Mutating an antibody Fv against a halobacterial DUF433 protein

Target, a DUF433 domain-containing protein from Halobacteria, possibly a single domain of it: MAEIVKTEGVLGGKARLDGRRIAVLDIAERVLDHGRTPEHVVDQLDITLAEVYAALAYYYEHIDEMNAARERRRERDEQLRRESKAPETIEQ

Starting Fv: VH: EVQLVESGAEVKKPGASVKVSCKASGYTFTTYHMHWVRQAPGQRLEWMGWILPGLGFTKYSQKFQDRVTITRDTSASTAYMELSSLRSEDTAIYYCARQDYASGSSSSGNRVDFIAYWGQGTLVTVSS VL: QSALTQPASVSGSPGQSITISCTGTSSDVGRLNYVSWFQQHPGKAPKLMLYDVSKRPSGVSSRFSGSKSGNTASLTISGLQAEDEADYYCSSYGTSYPGVFGGGTKLTVL

Here is the predicted structure of the unmutated complex.
Amino acid sequence: MAEIVKTEGVLGGKARLDGRRIAVLDIAERVLDHGRTPEHVVDQLDITLAEVYAALAYYYEHIDEMNAARERRRERDEQLRRESKAPETIEQ
Amino acid sequence: EVQLVESGAEVKKPGASVKVSCKASGYTFTTYHMHWVRQAPGQRLEWMGWILPGLGFTKYSQKFQDRVTITRDTSASTAYMELSSLRSEDTAIYYCARQDYASGSSSSGNRVDFIAYWGQGTLVTVSS
Amino acid sequence: QSALTQPASVSGSPGQSITISCTGTSSDVGRLNYVSWFQQHPGKAPKLMLYDVSKRPSGVSSRFSGSKSGNTASLTISGLQAEDEADYYCSSYGTSYPGVFGGGTKLTVL
């Protein structure tokens, strides 16, 4: 049975597949934002089709939570890009 | 055998709406993205959006997002594209197309996604 | 930015080889990720000829081959035949959205 759980100390408490370290948003972005078929995600992440659909159903039912998680991810990615920008490091 | 059969040609006046259907067969309708792509006479192919029919998730081209609605009826294995506020420049052939995935060319065994199967196209003519 | 640039037309004689180019940009939208090629005869739906740069789906002649270098993908048709006369489109599956099409290339067989 594919279930979505939140566990303190695992992925920062993010919604994830039970028994895996794969967040709902990791699956949802692949399917919804990057346009990968559910079958492709099954192959890519070595999960089941039932798990992909459980994550998508959770995403649909918890849109406000998911929008907040997307915003935090976007802010973190932008911060990492700023922190990695233009160090003049030459290693020969 | 994957088949996509679209509804018949339509003639509309400016300001009206059109709804084109695409009946799918030969595969599990709910698990593959269905795309809508149009082609005006003598013009390039233009992507409009997709639907993932299982839960009805959609994504739209920025150009069309204010006028296009893509829906489906899973019990009929049928996708729909509705375009509103029609103009003469909307005269085009409208295609549904199913996404597929397969092993790619690179080593590693990675899969790739691509548009594979096309409906026969639906001509929509917008004229006064 | 979603445009992929193709020549408007190319021509060749039966038996020759011809190449159609497809050039993307360095932007995320225009990068050539998972390039596909489609053939379209007048009045017909597009037909997939190649995906992932060079992979042929079942039933497509080995006369159709593909390659990519940098931001330019190429479709090569060897042993050109009259039935190859058609429009050809490249497509890219970008990281930010699924699918973008080139402007198309009309192939004329003399």

The site centred on the target's Gly35–Arg36–Thr37 loop and nearby helices. From the heavy chain (HC), CDR-H2 covered target Leu32, Pro38, Leu56, Tyr59 and Tyr60, CDR-H1 reached Val31 and Tyr53, and CDR-H3 met the loop and polar Glu39, His40 and Asp43. The light chain (LC) touched target Gly35 through Tyr93.

Every structure and binding outcome here was computed, and none was measured. Each step was compared with the parent, the best design up to that point. Numbering is sequential along each chain, and residues without HC or LC belong to the target.

Step 1, HC D113Y, was predicted to impair binding. HC Asp113 had lain against Arg36 and His40, hydrogen bonding to His40 and the Thr37 backbone. The variant could not be placed reliably, so its contacts are unknown, but a bulky ring probably could not replace a small carboxylate in this polar spot. The starting design remained the parent.

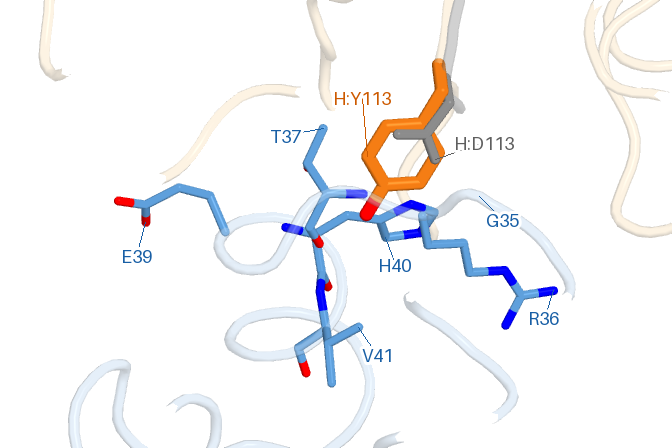
HC D113Y laid onto the parent's pose near target Arg36, Thr37 and His40, with the old side chain gray, the new one orange and target residues blue. These views use one predicted model apiece and draw its polar contacts as dashes; some don't hold up in repeat predictions, and the text doesn't count them.

In step 2, HC S103R was predicted to bind better. Neither serine nor arginine held a consistent contact with the target from this CDR-H3 position, so the contacts did not explain the gain. Added positive charge may have suited an acidic target. The variant became the parent.

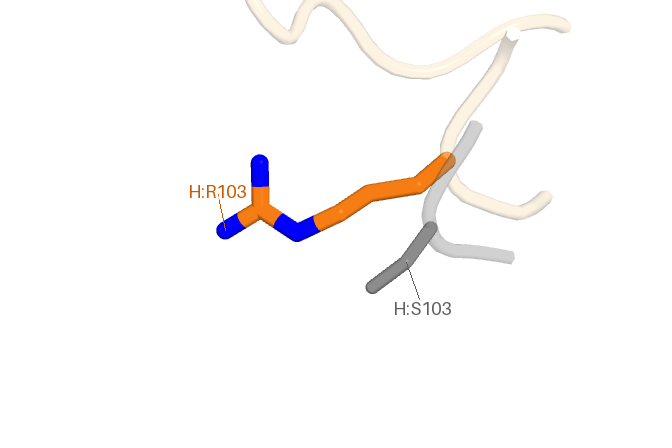
HC S103R, with no target residue near enough to be drawn.

Step 3 combined HC T31I + LC S96D and was predicted to improve binding greatly. In CDR-H1, HC Ile31 rested against Tyr53 as threonine had, offering the ring a more hydrophobic partner. LC position 96, in CDR-L3, made no lasting contact before or after. Elsewhere, HC Tyr101 reached Asp43 and HC Asp113 added a hydrogen bond to Thr37, while HC Arg111 lost its salt bridge to Asp43. Neither mutation could be credited alone, and both were carried forward.

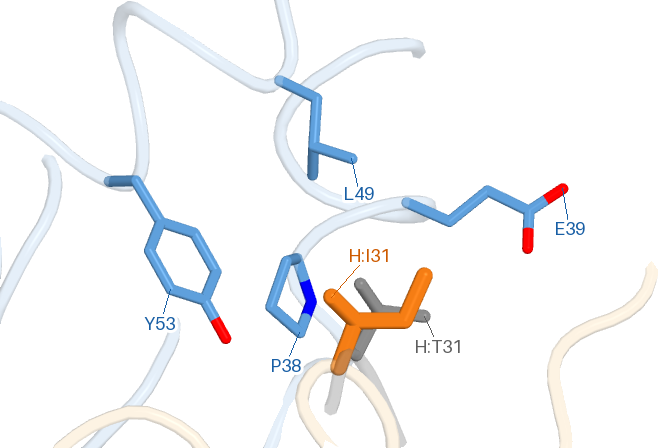
HC T31I beside target Pro38, Glu39, Leu49 and Tyr53.

HC Y32Q + HC R111F, in step 4, was predicted to be very harmful. HC Gln32 kept the tyrosine's hydrogen bond to Glu39 and also touched Thr37, while HC Phe111 lay against His40 and Asp43 as arginine had. However, HC Tyr101 and HC Asp113 each lost a contact with Thr37. That loosening, or a nonpolar ring beside a carboxylate, may have been costly. The pair was dropped.

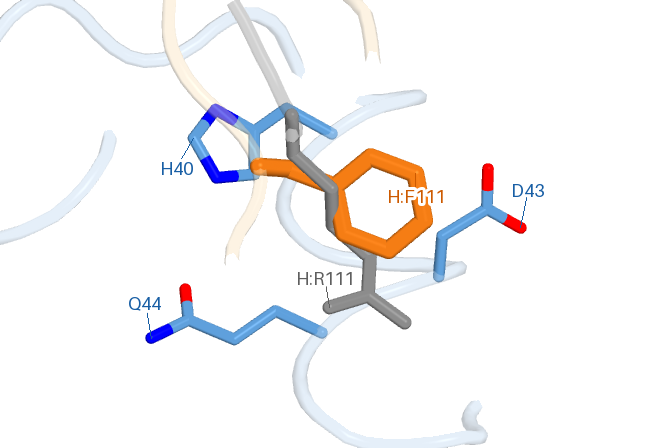
HC R111F beside target His40, Asp43 and Gln44.

Step 5, LC T95N, was predicted to leave binding about the same. The CDR-L3 threonine had only grazed Asp33, and the asparagine settled against His34 instead. Trading one peripheral contact for another seemed to matter little, and the parent stayed.

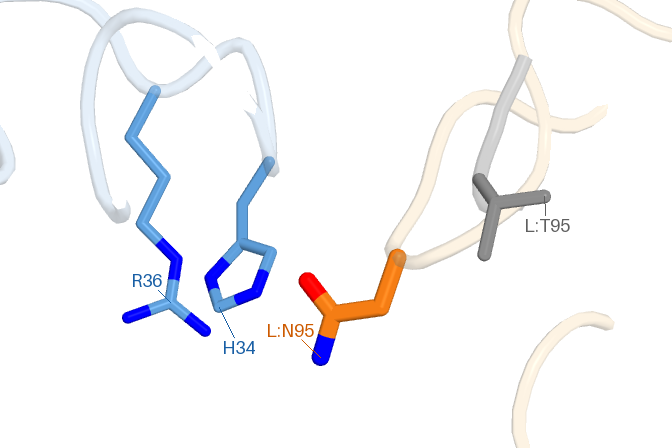
LC T95N near target His34 and Arg36, with the old binder laid onto the new pose.

In step 6, HC T30I + HC R111S was predicted to be harmless, though no improvement. HC position 30 hydrogen bonded to Tyr53 through its backbone, which isoleucine could do equally well. HC Ser111 still touched His40 but no longer reached Asp43. Unless the two effects cancelled, the arginine, which had no salt bridge in this parent, was contributing little. Neither mutation was kept.

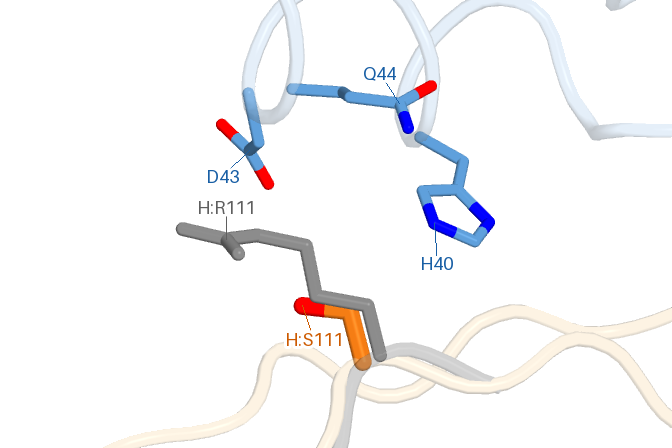
HC R111S with target His40, Asp43 and Gln44.

LC Y97F, in step 7, was predicted to be helpful. The tyrosine had made no consistent contact, whereas phenylalanine lay against Gly35 and formed a backbone-to-backbone hydrogen bond with His34. LC Asp96 also hydrogen bonded to His34, and HC Arg111 regained its salt bridge to Asp43. Against this, some heavy-chain packing was lost and HC Asp100 came near the like-charged Glu39. Removing the hydroxyl may have let CDR-L3 sit closer to the target. This became the parent.

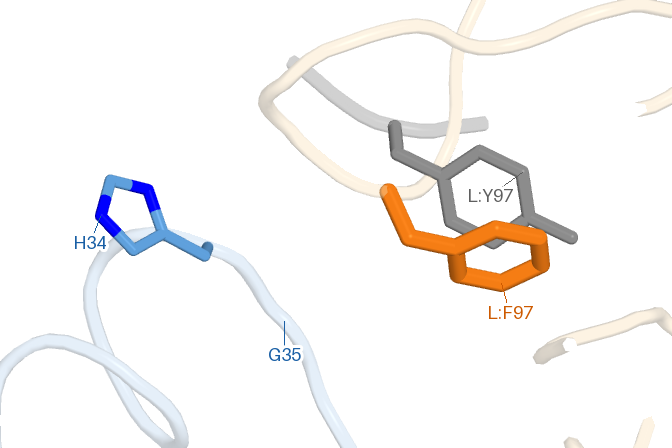
LC Y97F next to target His34 and Gly35.

Step 8, HC R111S + HC D113G, was predicted to bind far worse. The arginine's salt bridge to Asp43 and the aspartate's hydrogen bonds to Thr37 and His40 gave way to backbone-mediated bonds, from HC Ser111 to Arg36 and from HC Gly113 to Gly35. HC Lys59 also lost its bond to Asp33. Since serine had been tolerated in step 6, suspicion fell on the glycine, although the arginine might have mattered more in this parent. Both were discarded.

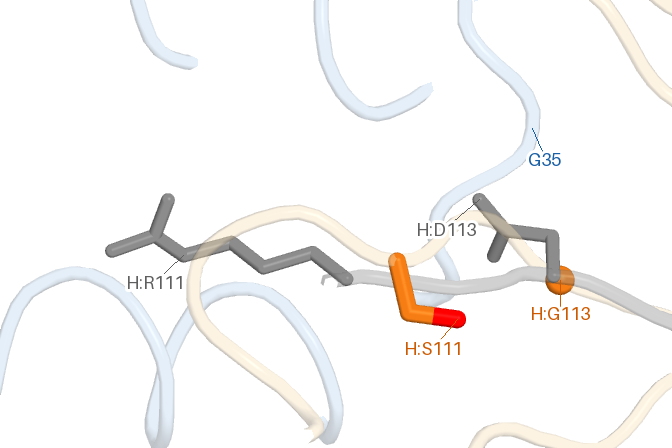
HC R111S + HC D113G near target Gly35, with the old binder laid onto the new pose.

In step 9, HC Y32K + HC F57L was predicted to impair binding. HC Lys32 replaced a hydrogen bond to Glu39 with a salt bridge. In CDR-H2, HC Leu57 kept Leu32 and Tyr60 and reached Leu56, but gave up the phenylalanine's contact with Tyr59. HC His33 lost its bond to the Val31 backbone, and CDR-H3 lost contacts with Thr37. Either mutation could have been responsible, and the new salt bridge did not rescue the pair. The parent stood.

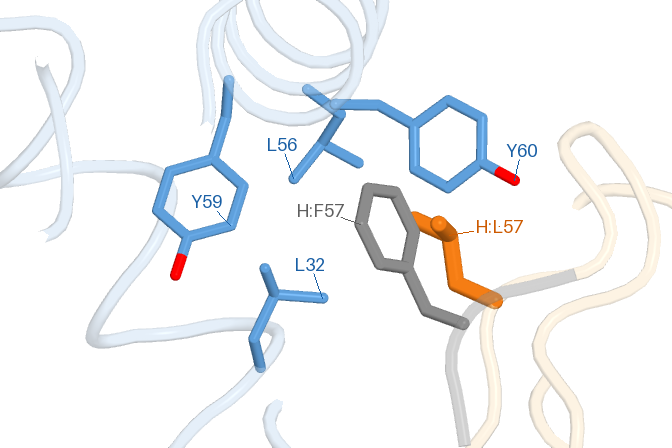
HC F57L among target Leu32, Leu56, Tyr59 and Tyr60.

Step 10, HC D100A, was predicted to make little difference. It removed the CDR-H3 carboxylate near Glu39 and left an alanine that just brushed Thr37. Any repulsion had apparently been mild, and the mutation was not adopted.

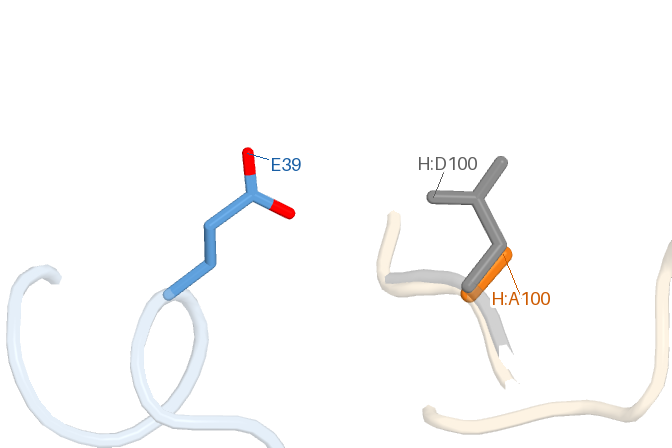
HC D100A near target Glu39.

HC Y101F, in step 11, was predicted to bind worse. Like the tyrosine, phenylalanine spanned Thr37, Glu39, His40 and Asp43, but it could not hydrogen bond to Asp43. With the packing preserved, the missing hydroxyl was the likely cause, so the tyrosine stayed.

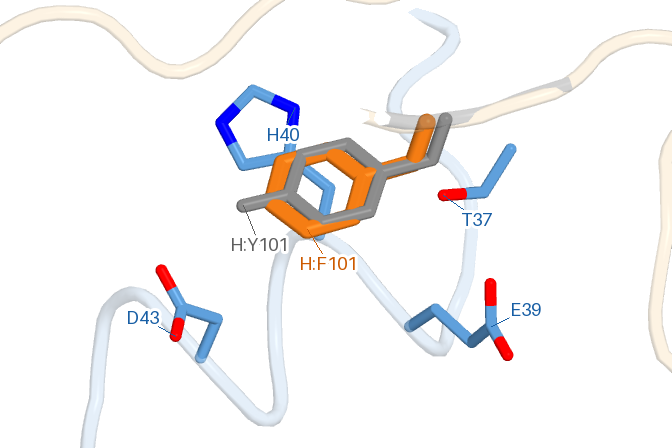
HC Y101F against target Thr37, Glu39, His40 and Asp43.

Step 12 paired HC Y101N + LC F97S and was predicted to be harmful. HC Asn101 hydrogen bonded to Thr37 and Glu39 but lacked the ring's broad packing and its bond to Asp43. LC Ser97 lost the hold on His34 and Gly35, and the HC Arg111 salt bridge disappeared. Small polar groups seemed a poor exchange for the rings, though the cost could not be divided between them. Neither was retained.

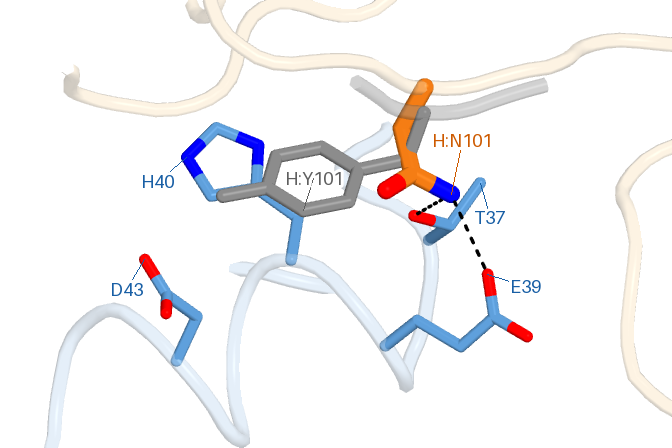
HC Y101N with target Thr37, Glu39, His40 and Asp43.

For step 13, HC Y32D, predicted binding was essentially unchanged. The tyrosine's packing and hydrogen bond with Glu39 were replaced by a like charge close to it, which would ordinarily be unfavorable. Meanwhile HC Asp100 no longer lay near Glu39, and HC Ile31 traded packing against Tyr53 for a backbone hydrogen bond. These shifts may have compensated, or the tyrosine may have contributed little. The parent was kept.

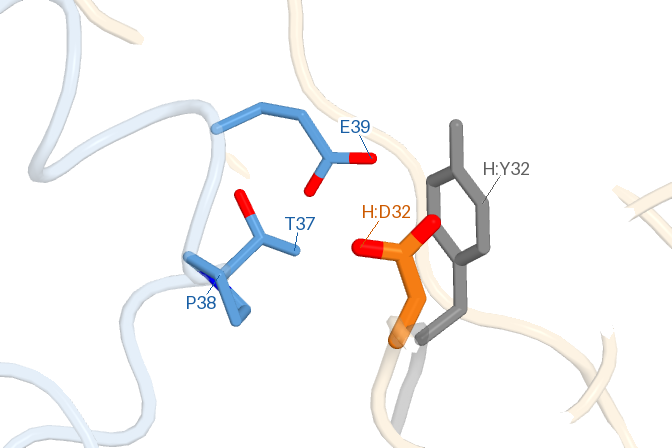
HC Y32D near target Thr37, Pro38 and Glu39.

In step 14, HC F57D + HC R111N was predicted to impair binding severely. HC Asp57 hydrogen bonded to Tyr60 but lost the ring's packing against Leu32, Tyr59 and Tyr60. HC Asn111 stayed beside His40, with a hydrogen bond to Asp43 in place of the salt bridge. A charge on the hydrophobic patch was the more plausible culprit, although it was not tried alone. The pair was set aside.

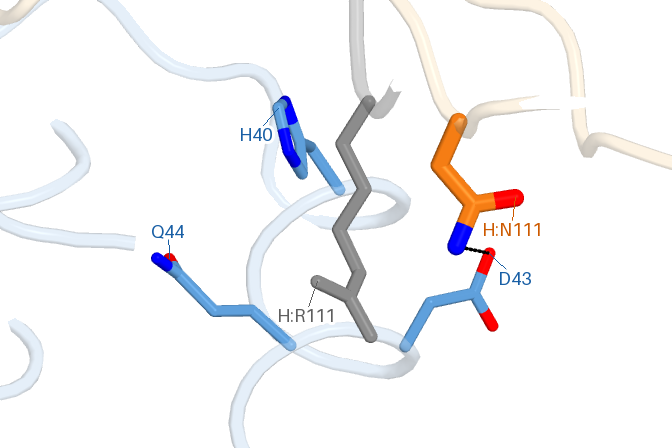
HC R111N beside target His40, Asp43 and Gln44.

Step 15, HC L52V, was predicted to bind much worse. Both CDR-H2 side chains touched Pro38, but with valine, HC Tyr101 lost its packing against Thr37 and HC Asp113 lost its bond to that residue's backbone. The shorter, branched side chain may have changed how the whole site seated, an effect its own contact did not reveal. Leucine remained.

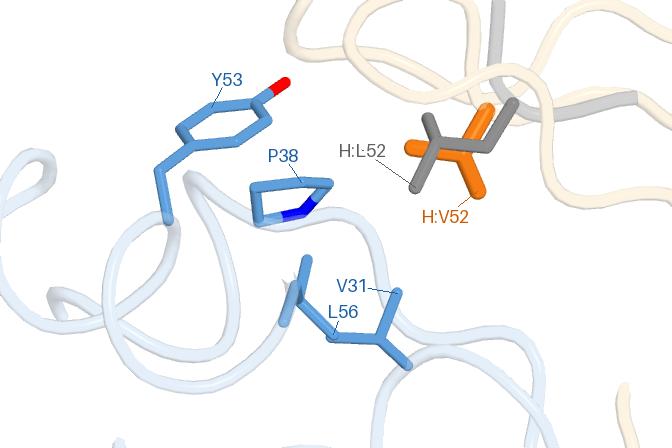
HC L52V among target Val31, Pro38, Tyr53 and Leu56.

HC K59E, in step 16, was predicted to be very harmful. The CDR-H2 lysine had hydrogen bonded to the Asp33 backbone, and the variant gave no trustworthy binding pose. Glutamate cannot normally donate such a bond and would probably have been repelled by the acidic Asp33. The parent was unchanged.

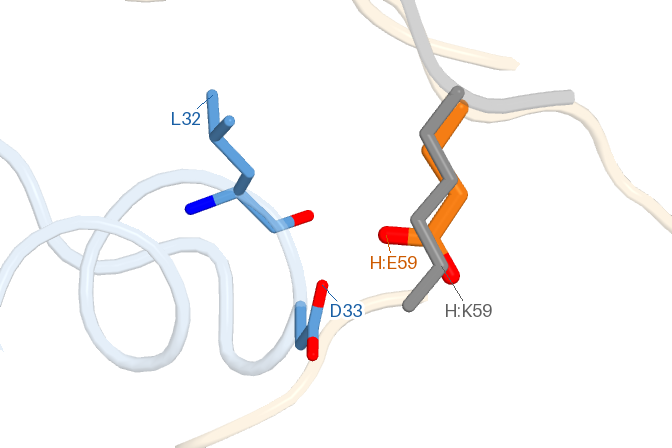
HC K59E laid onto the parent's pose beside target Leu32 and Asp33.

Step 17, HC L55F, was predicted to be neither helpful nor harmful. Phenylalanine kept the leucine's contacts with Leu56, Ala57 and Tyr60 and added Tyr53, while HC Phe57 regained Leu56. The patch seemed to accommodate a larger hydrophobe without rewarding it, so the mutation was not carried forward.

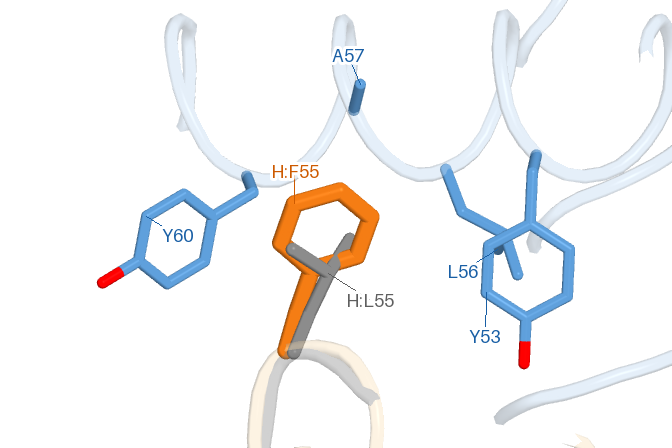
HC L55F against target Tyr53, Leu56, Ala57 and Tyr60.

In step 18, HC Q99F was predicted to impair binding greatly. The CDR-H3 glutamine had hydrogen bonded to the Gly35 backbone and lain against Thr37. No dependable pose emerged for phenylalanine, which could not make that bond and may have crowded the loop. It was not kept.

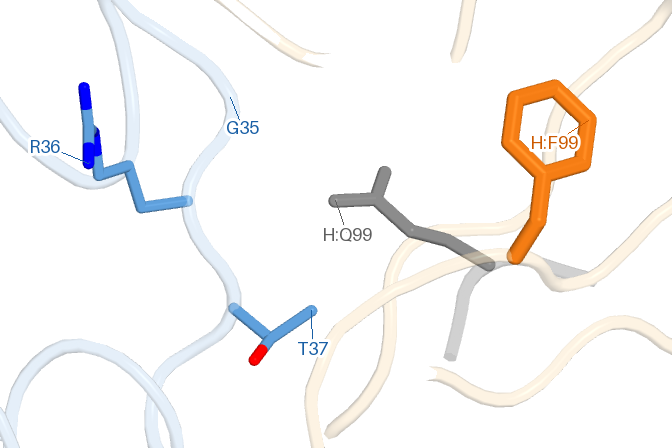
HC Q99F beside target Gly35, Arg36 and Thr37.

The best design overall came from step 7 and carried HC T31I + HC S103R + LC S96D + LC Y97F. It was predicted to bind far better than the start, with a confidently modelled interface. HC Arg103 and LC Asp96, neither of which had a consistent contact when introduced, now formed a salt bridge with Asp43 and a hydrogen bond with His34, respectively.

Final Fv: VH: EVQLVESGAEVKKPGASVKVSCKASGYTFTIYHMHWVRQAPGQRLEWMGWILPGLGFTKYSQKFQDRVTITRDTSASTAYMELSSLRSEDTAIYYCARQDYARGSSSSGNRVDFIAYWGQGTLVTVSS VL: QSALTQPASVSGSPGQSITISCTGTSSDVGRLNYVSWFQQHPGKAPKLMLYDVSKRPSGVSSRFSGSKSGNTASLTISGLQAEDEADYYCSSYGTDFPGVFGGGTKLTVL

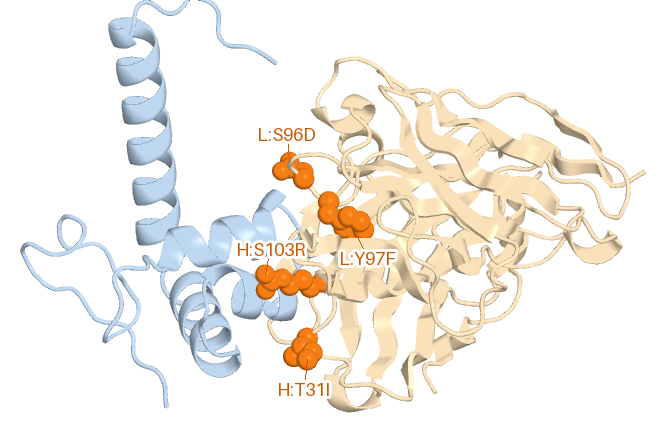
The final complex, with the target pale blue, the binder pale orange and side chains that differ from the start as orange spheres.

The predictions favored a binder with polar groups fitted to the target's loop and hydrophobic groups on the neighboring helical patch. Around Gly35, Thr37 and His40, they favored the hydrogen bonds of HC Gln99 and HC Asp113, and disfavored aromatic replacements. At Asp33, they favored HC Lys59 over an acid. Near Asp43, they favored HC Tyr101 with its hydroxyl and the added charge of HC Arg103, while the need for HC Arg111 was less clear. At His34 and Gly35 they preferred phenylalanine to tyrosine at LC position 97, and LC Asp96 was favored jointly with HC Ile31 against Tyr53.

On the hydrophobic side, the predictions favored leucine over valine at HC position 52 against Pro38, and accepted leucine or phenylalanine at HC position 55. Phenylalanine at HC position 57 looked worth keeping over Leu32, Tyr59 and Tyr60, though it was only changed in pairs. HC positions 30, 32 and 100 and LC position 95 each tolerated a substitution without predicted gain. The changes to avoid, by these predictions, were those that removed hydrogen bonds to the loop, shrank the side chain against Pro38 or placed an acid beside Asp33 or, probably, on the hydrophobic patch.